The target is a tRNA ligase phosphodiesterase domain-containing protein from an unclassified Trichocoleus, and the sequence used here may be a single domain of it.

Target sequence: MKGILWARLQSNLLLNPLYPNGQPHHITLRYGADRRWWFWLEGVHFVAVAQELAHNRRVQAIAVQLPWWVKILCTNPHPHITLSWIDGAKAKESNEMLSQPHTSFPIRLAVECRIEFKLFHD

The binder is a nanobody, numbered sequentially along its chain, and it starts as: QVQLQESGGGLVQAGGSLRLSCAASGSITSDYFMGWYRQAPGKQREFVAISFGGNTKYAGSVKGRFTISRDNAKNTVYLQMNSLEPEDTAVYYCNVIYRSEDYWGQGTQVTVSA

A model of the two together, with the target as the first chain:
């Protein structure tokens, strides 16, 4: 029962996409998690703070600050929401973009989230 | 690095009570989740209870009978087990989530006789 522990966005972010693909959907907390150990988190709500609107030539993402107890769940060094990407790029490129020099704009938005578990095998 | 020490297991008659303890030590601050899992003979390890961010969650089979509590000064979590039944017989494992890492205790045996 392997999959992704993620935080699903519960409200629309009124941010302009730069690129034609994508929409804000979730924050990945733990990739490759076993649902048997994490299912008790399903349905838990929290608020994150979007603090940076970031992009390179391929992807655009929102870097977020997580509450401390959510941050200790998160295995991603750069918690984020992928907002948009060009044709031929993938949402997962946000991780590399955020770890390297990129275009950055400060923002401050509350983001309501609900924790879900997404199975790899549908 | 975190070390876990479980205690409080043993033999008890049905309807009785036990209190399990799990003390966390090492390089740890108060920013962690602590919980309990159990494994009965011939079964997979299953969730029992967890304390996180001021919240608690319980497995349906133990809700109302078991209570998780936490002493931050001692970095210790407790599981008060009341109205014990033979089906509660298992090895109980402490689990700590700290800085995105999972830590597990060695387990403590709880045996409930009919």
């Amino acid at each position: 029962m392997k999959g992704i522990l993620w935080a699903r966005l519960q409200s629309n972010l009124l941010l302009n996409p730069l690129y034609p693909n994508g929409q804000p959907h979730h924050i990945t907390l733990r990739y490759g998690a076993d649902r048997r150990w994490w299912f008790w988190l399903e349905g838990v709500h929290f608020v994150a703070v979007a603090q940076e609107l970031a992009h390179n030539r391929r992807v655009q993402a929102i870097a977020v600050q997580l509450p401390w107890w959510v941050k200790i769940l998160c295995t991603n060094p750069h918690p984020h929401i992928t907002l948009s990407w060009i044709d031929g790029a993938k949402a997962k490129e946000s991780n590399e973009m955020l770890s390297q020099p990129h275009t950055s704009f400060p923002i401050r938005l509350a983001v309501e989230c609900r924790i879900e578990f997404k199975l790899f095998h549908d | 690095q975190v070390q876990l020490q479980e205690s409080g297991g043993g033999l008890v008659q049905a309807g009785g009570s036990l209190r399990l303890s799990c003390a966390a030590s090492g390089s740890i601050t108060s920013d962690y989740f602590m919980g309990w899992y159990r494994q009965a003979p011939g079964k997979q390890r299953e969730f029992v209870a967890i304390s996180f961010g001021g919240n608690t969650k319980y497995a349906g089979s133990v809700k109302g009978r078991f209570t998780i509590s936490r002493d931050n000064a001692k970095n210790t979590v407790y599981l008060q087990m009341n109205s014990l039944e033979p089906e509660d017989t298992a090895v109980y494992y402490c689990n700590v989530i700290y800085r995105s890492e999972d830590y597990w205790g060695q387990g403590t045996q709880v045996t409930v006789s009919a």

The site is rich in tryptophan. It centers on two helical stretches of the target, R36 to L41 and W68 to L73, bordered by R30, E42 to V44, C74 and T75. All structures and binding effects described here are computed, not measured.

## Round 1: D31E and S100P

When D31E and S100P are modeled, the complex is about as stable as before. In CDR1, E31 rests against target W68 as aspartate did. In CDR3, proline gives up serine's hydrogen bonds to target R30, I72 and C74, while binder R99 gains contact with target K71 and I72, which may compensate. The starting design stays.

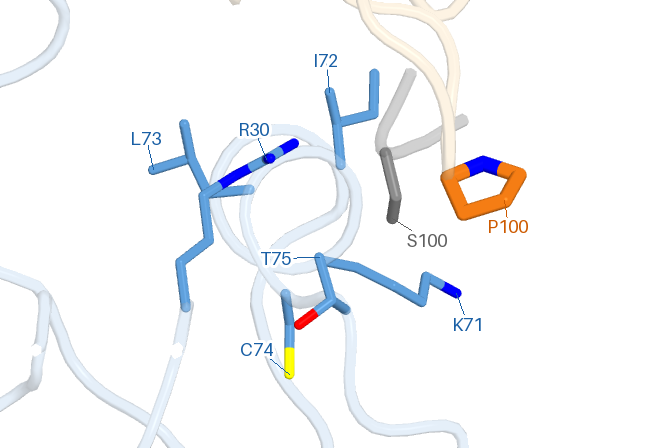
S100P near target R30, I72, C74 and T75, with the old side chain gray, the new one orange and target residues blue. Throughout, dashed lines are the polar contacts of just the one model drawn; the text counts only contacts that most of the models share.

## Round 2: F52Y and I97E

Checked in silico, F52Y with I97E looks like a downgrade. Originally F52, in CDR2, lies against target W40 and W69, and I97, in CDR3, against target W38. The variant cannot be placed reliably, but a charge beside that tryptophan is a plausible cost.

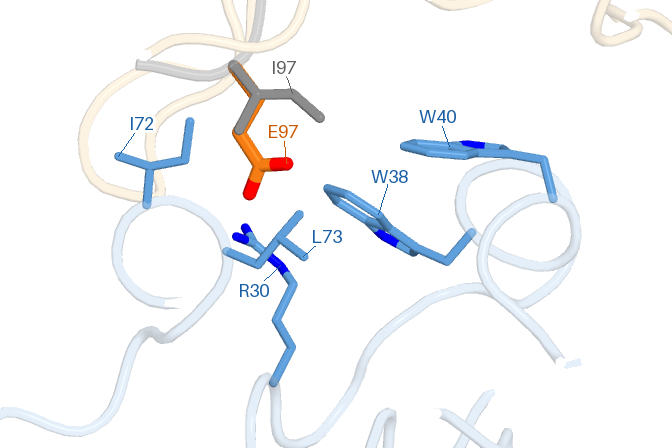
I97E laid onto the earlier design's pose, near target R30, W38 and W40.

## Round 3: Y32K and I50T

Y32K and I50T are evaluated together, and the predicted effect is neutral. Y32, in CDR1, only grazes target W68 and I72, while I50, in CDR2, sits against target W40. The variant's pose is uncertain, so this is weak evidence of tolerance, and neither mutation is kept.

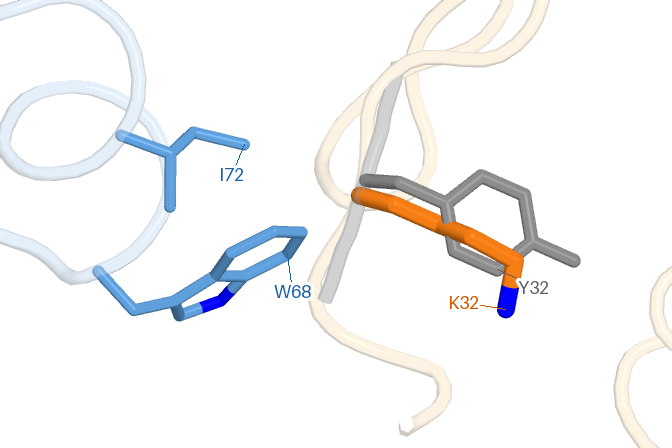
Y32K beside target W68 and I72.

## Round 4: I50L and I97Y

Modeled here are I50L and I97Y, which appear to impair binding. The isoleucines they replace touch target W40 and W38, respectively. No dependable pose emerges, though altered branching or added bulk could fit poorly against those rings.

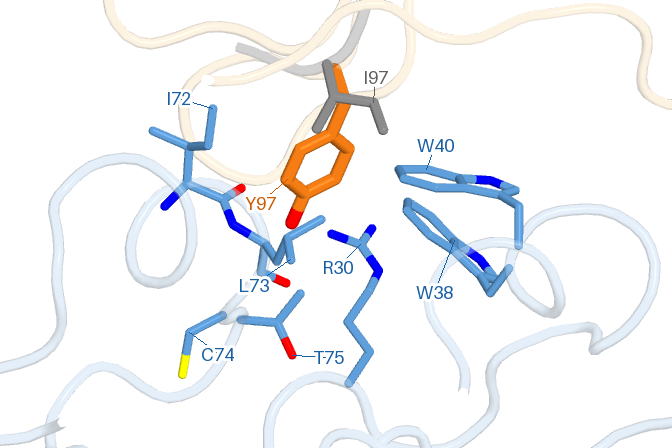
I97Y laid onto the earlier design's pose, near target W38, W40 and I72.

## Round 5: F33P and S100G

When F33P and S100G are modeled, the complex is destabilized and its pose becomes uncertain. F33, in CDR1, bridges both helical stretches by touching target W40, W69, I72 and L73, a reach proline lacks. Glycine also removes serine's hydroxyl and may loosen CDR3.

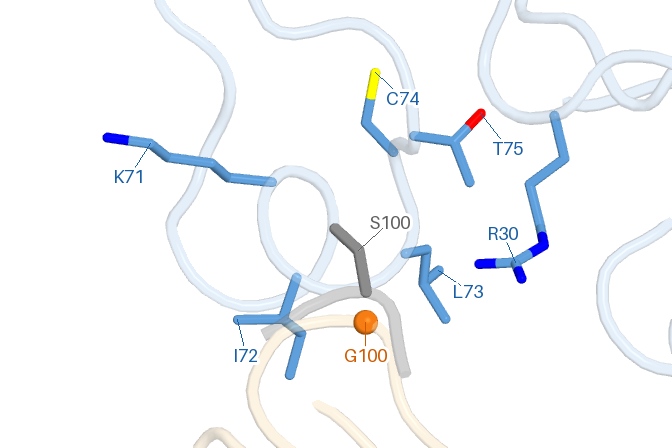
S100G near target R30, I72, C74 and T75.

## Round 6: F33Y and D102I

In silico, F33Y with D102I looks like a large upgrade. Y33 keeps phenylalanine's contacts and adds a hydrogen bond to the backbone of target W69. In CDR3, I102 gives up a salt bridge with target R30 but covers target W37 as well as W38, and framework W104 now meets target W37 too.

Nonpolar burial seems worth more here than the charge pair, although the two mutations' shares cannot be separated. This becomes the best design so far.

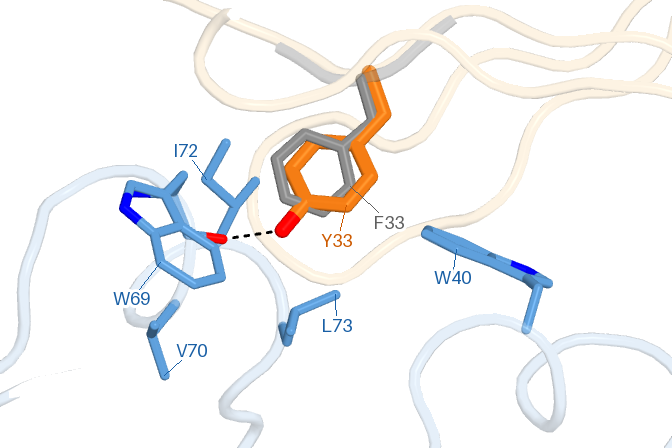
F33Y among target W40, W69, I72 and L73.

## Round 7: Y33Q and R99P

For Y33Q with R99P, the computed call is strongly unfavorable, and the binder has no reliable placement. Glutamine lacks the ring that spans target W40, W69, I72 and L73. R99 only brushes target I72, but proline could distort CDR3.

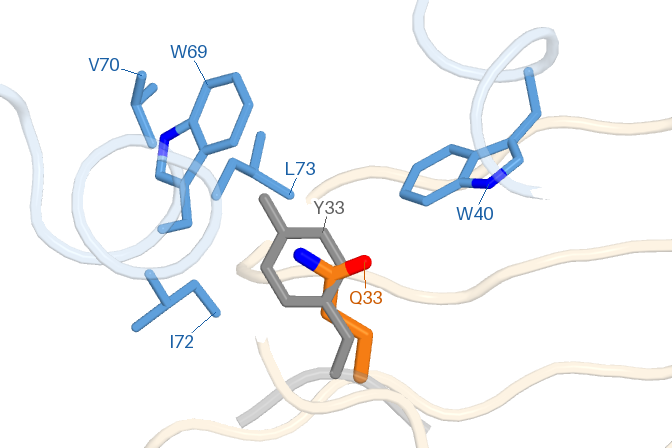
Y33Q among target W40, W69, I72 and L73.

## Round 8: Y32T and S100F

Y32T and S100F, modeled together, appear to weaken binding. Position 32 remains marginal to target W68 and I72. F100 keeps the backbone bond to target R30 but trades serine's hydrogen bonds with target I72 and C74 for nonpolar contact, apparently a poor exchange.

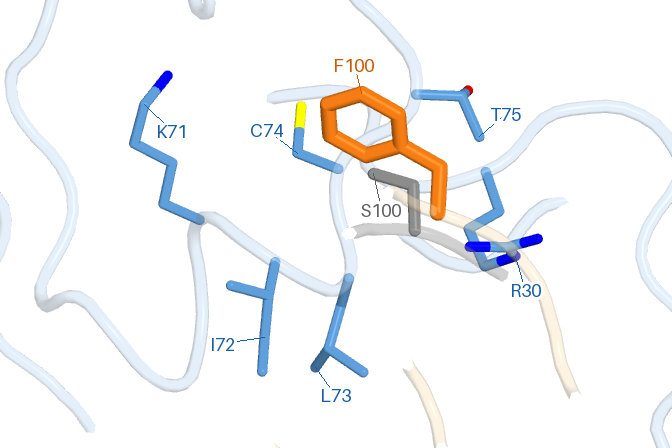
S100F near target R30, I72 and C74.

## Round 9: D31N and I50Y

When D31N and I50Y are modeled, the complex is greatly destabilized, with no trustworthy pose. Asparagine is a modest change beside target W68. Tyrosine is much larger than the isoleucine against target W40, making crowding the likelier, though unproven, cause.

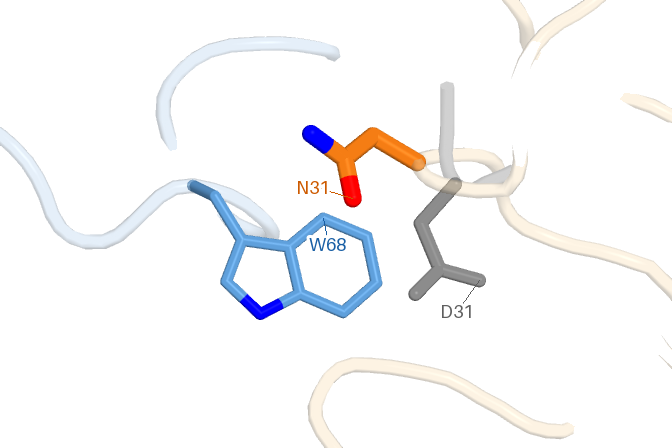
D31N beside target W68.

## Round 10: I97V and R99G

Checked in silico, I97V with R99G looks like a wash. Valine still reaches target W38, and position 99 still only skims target I72. Binder S100 loses its backbone-to-backbone bond with target I72 at no evident net cost. The round 6 design stays.

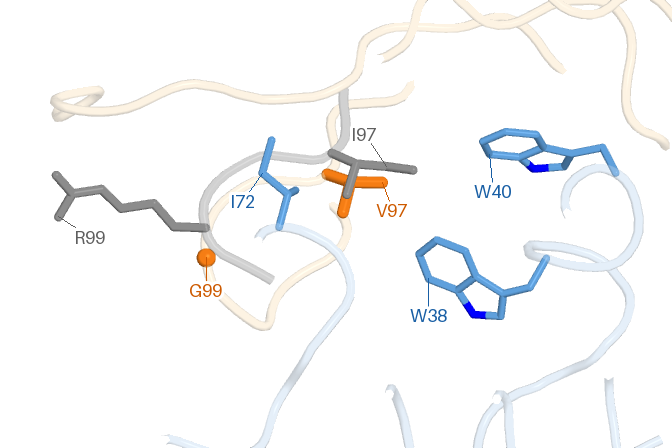
I97V and R99G near target W38, W40 and I72.

## Round 11: S100Y and I102V

The pair S100Y and I102V is evaluated, and the prediction is unfavorable. Like phenylalanine, Y100 retains the bond to target R30 and leans on target I72 and C74 without hydrogen bonding to them. The shorter V102 holds target W38 but loses W37. Either loss could matter.

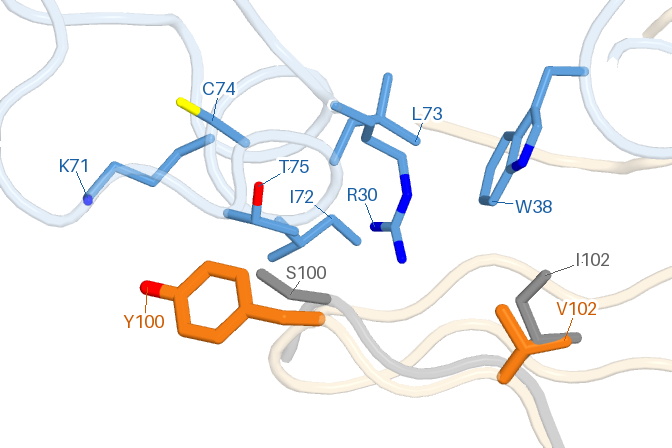
S100Y and I102V near target R30, W38, I72 and C74.

## Round 12: Y33W and I97Y

This model carries Y33W and I97Y, which appear to impair binding. W33 preserves tyrosine's interactions and also reaches target L41. Y97 stays against target W38 and adds a hydrogen bond to the target W37 backbone. These gains do not explain the decline, though the larger rings may strain the fit.

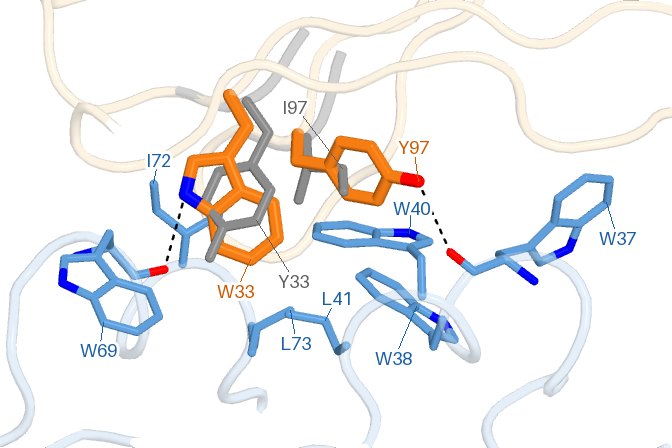
Y33W and I97Y near target W37, W38, W40, L41 and W69.

## Round 13: K57L and I102L

When K57L and I102L are modeled, the complex is far less stable. Beforehand K57, in CDR2, lightly touches target W40 and V44, and I102 covers target W37 and W38. With the new pose unresolved, the cause could be the lost charge, leucine's different shape, or both.

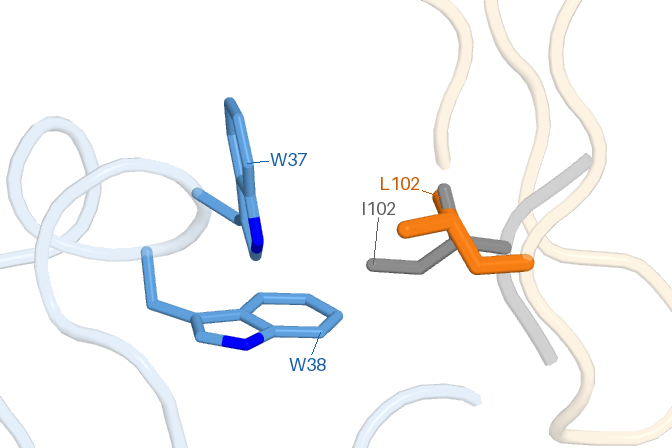
I102L laid onto the earlier design's pose, beside target W37 and W38.

## Round 14: D31L and G53L

In silico, D31L with G53L looks like an upgrade. L31 has no lasting contact where aspartate met target W68, while L53, in CDR2, settles against target W69, which glycine hardly reached.

The interface also shifts. Binder K57 bonds to the target W40 backbone, I97 gains contact with that tryptophan, and framework Y37 swaps its bond with target W40 for one to the target R36 backbone. Binder F52 leaves target W69, and S100 leaves target T75. The benefit may lie in this rearrangement, and the variant becomes the best design so far.

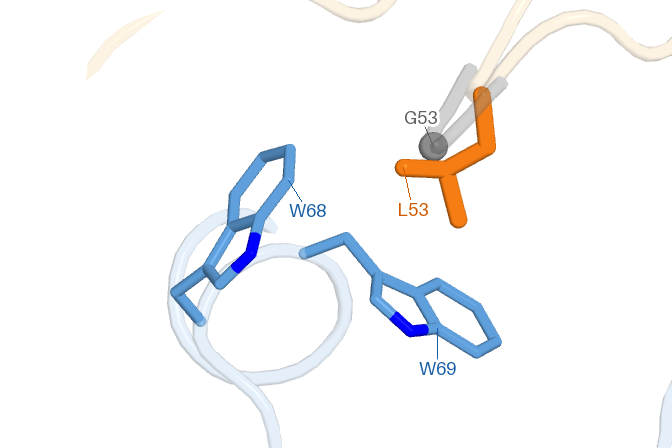
G53L beside target W68 and W69.

## Round 15: L53G and K57R

For L53G with K57R, the predicted effect is favorable. Restoring glycine removes the contact with target W69, so L53 appears dispensable in this setting. R57 bonds to the backbone of target E42 as well as W40, plausibly because arginine offers more donors than lysine, and binder F52 gains contact with target V44. This is now the best design so far.

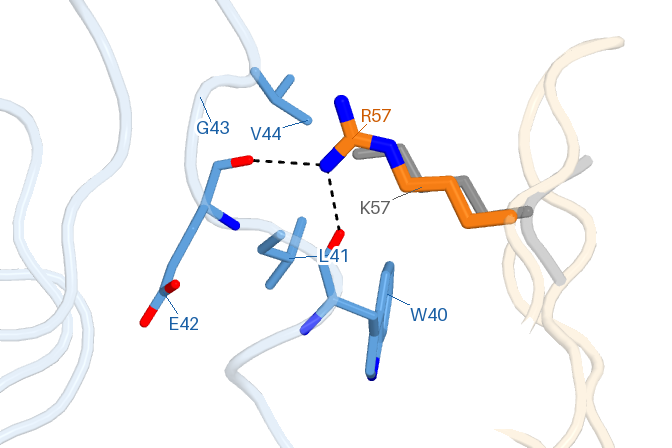
K57R beside target W40, E42 and V44.

## Round 16: Y33K and I50F

Modeled together, Y33K and I50F appear to impair binding severely, and the pose is unreliable. Lysine would bring a charge to the nonpolar patch of target W40, W69, I72 and L73, while phenylalanine may crowd target W40. Neither is kept.

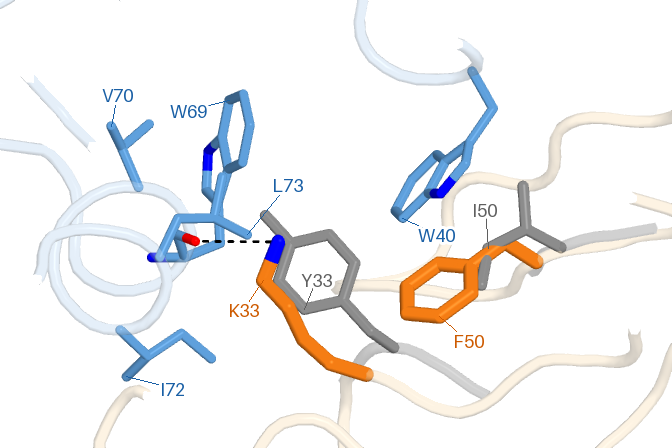
Y33K and I50F near target W40, W69, I72 and L73.

## What the predictions favor

The best design overall comes from round 15 and carries D31L, F33Y, K57R and D102I. It is predicted to bind far better than the starting design, with a confidently modeled interface.

Final sequence: QVQLQESGGGLVQAGGSLRLSCAASGSITSLYYMGWYRQAPGKQREFVAISFGGNTRYAGSVKGRFTISRDNAKNTVYLQMNSLEPEDTAVYYCNVIYRSEIYWGQGTQVTVSA

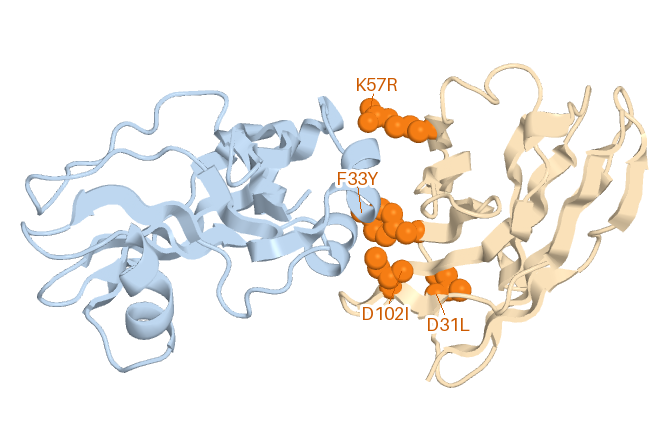
The final complex, with the target pale blue, the binder pale orange and side chains that differ from the start as orange spheres.

The predictions favor close nonpolar coverage of the target's tryptophans, edged with hydrogen bonds to its backbone. Binder Y33 bridges the helical stretches, while F47, I50 and F52 surround target W40. I97 and I102 cover target W38, and I102 joins framework Y37, R45 and W104 around target W37. Arginine at 57 and serine at 100 supply backbone bonds. L31 is retained without a clear contact role.

Because mutations come in pairs, individual preferences remain inferences. They point to tyrosine at 33, isoleucine at 50 and 102, and isoleucine or valine at 97. Avoid proline, glutamine or lysine at 33, aromatic rings at 50, 97 or 100, and charge at 97. Extra bulk can add contacts without improving predicted binding, and the salt bridge to target R30 appears expendable.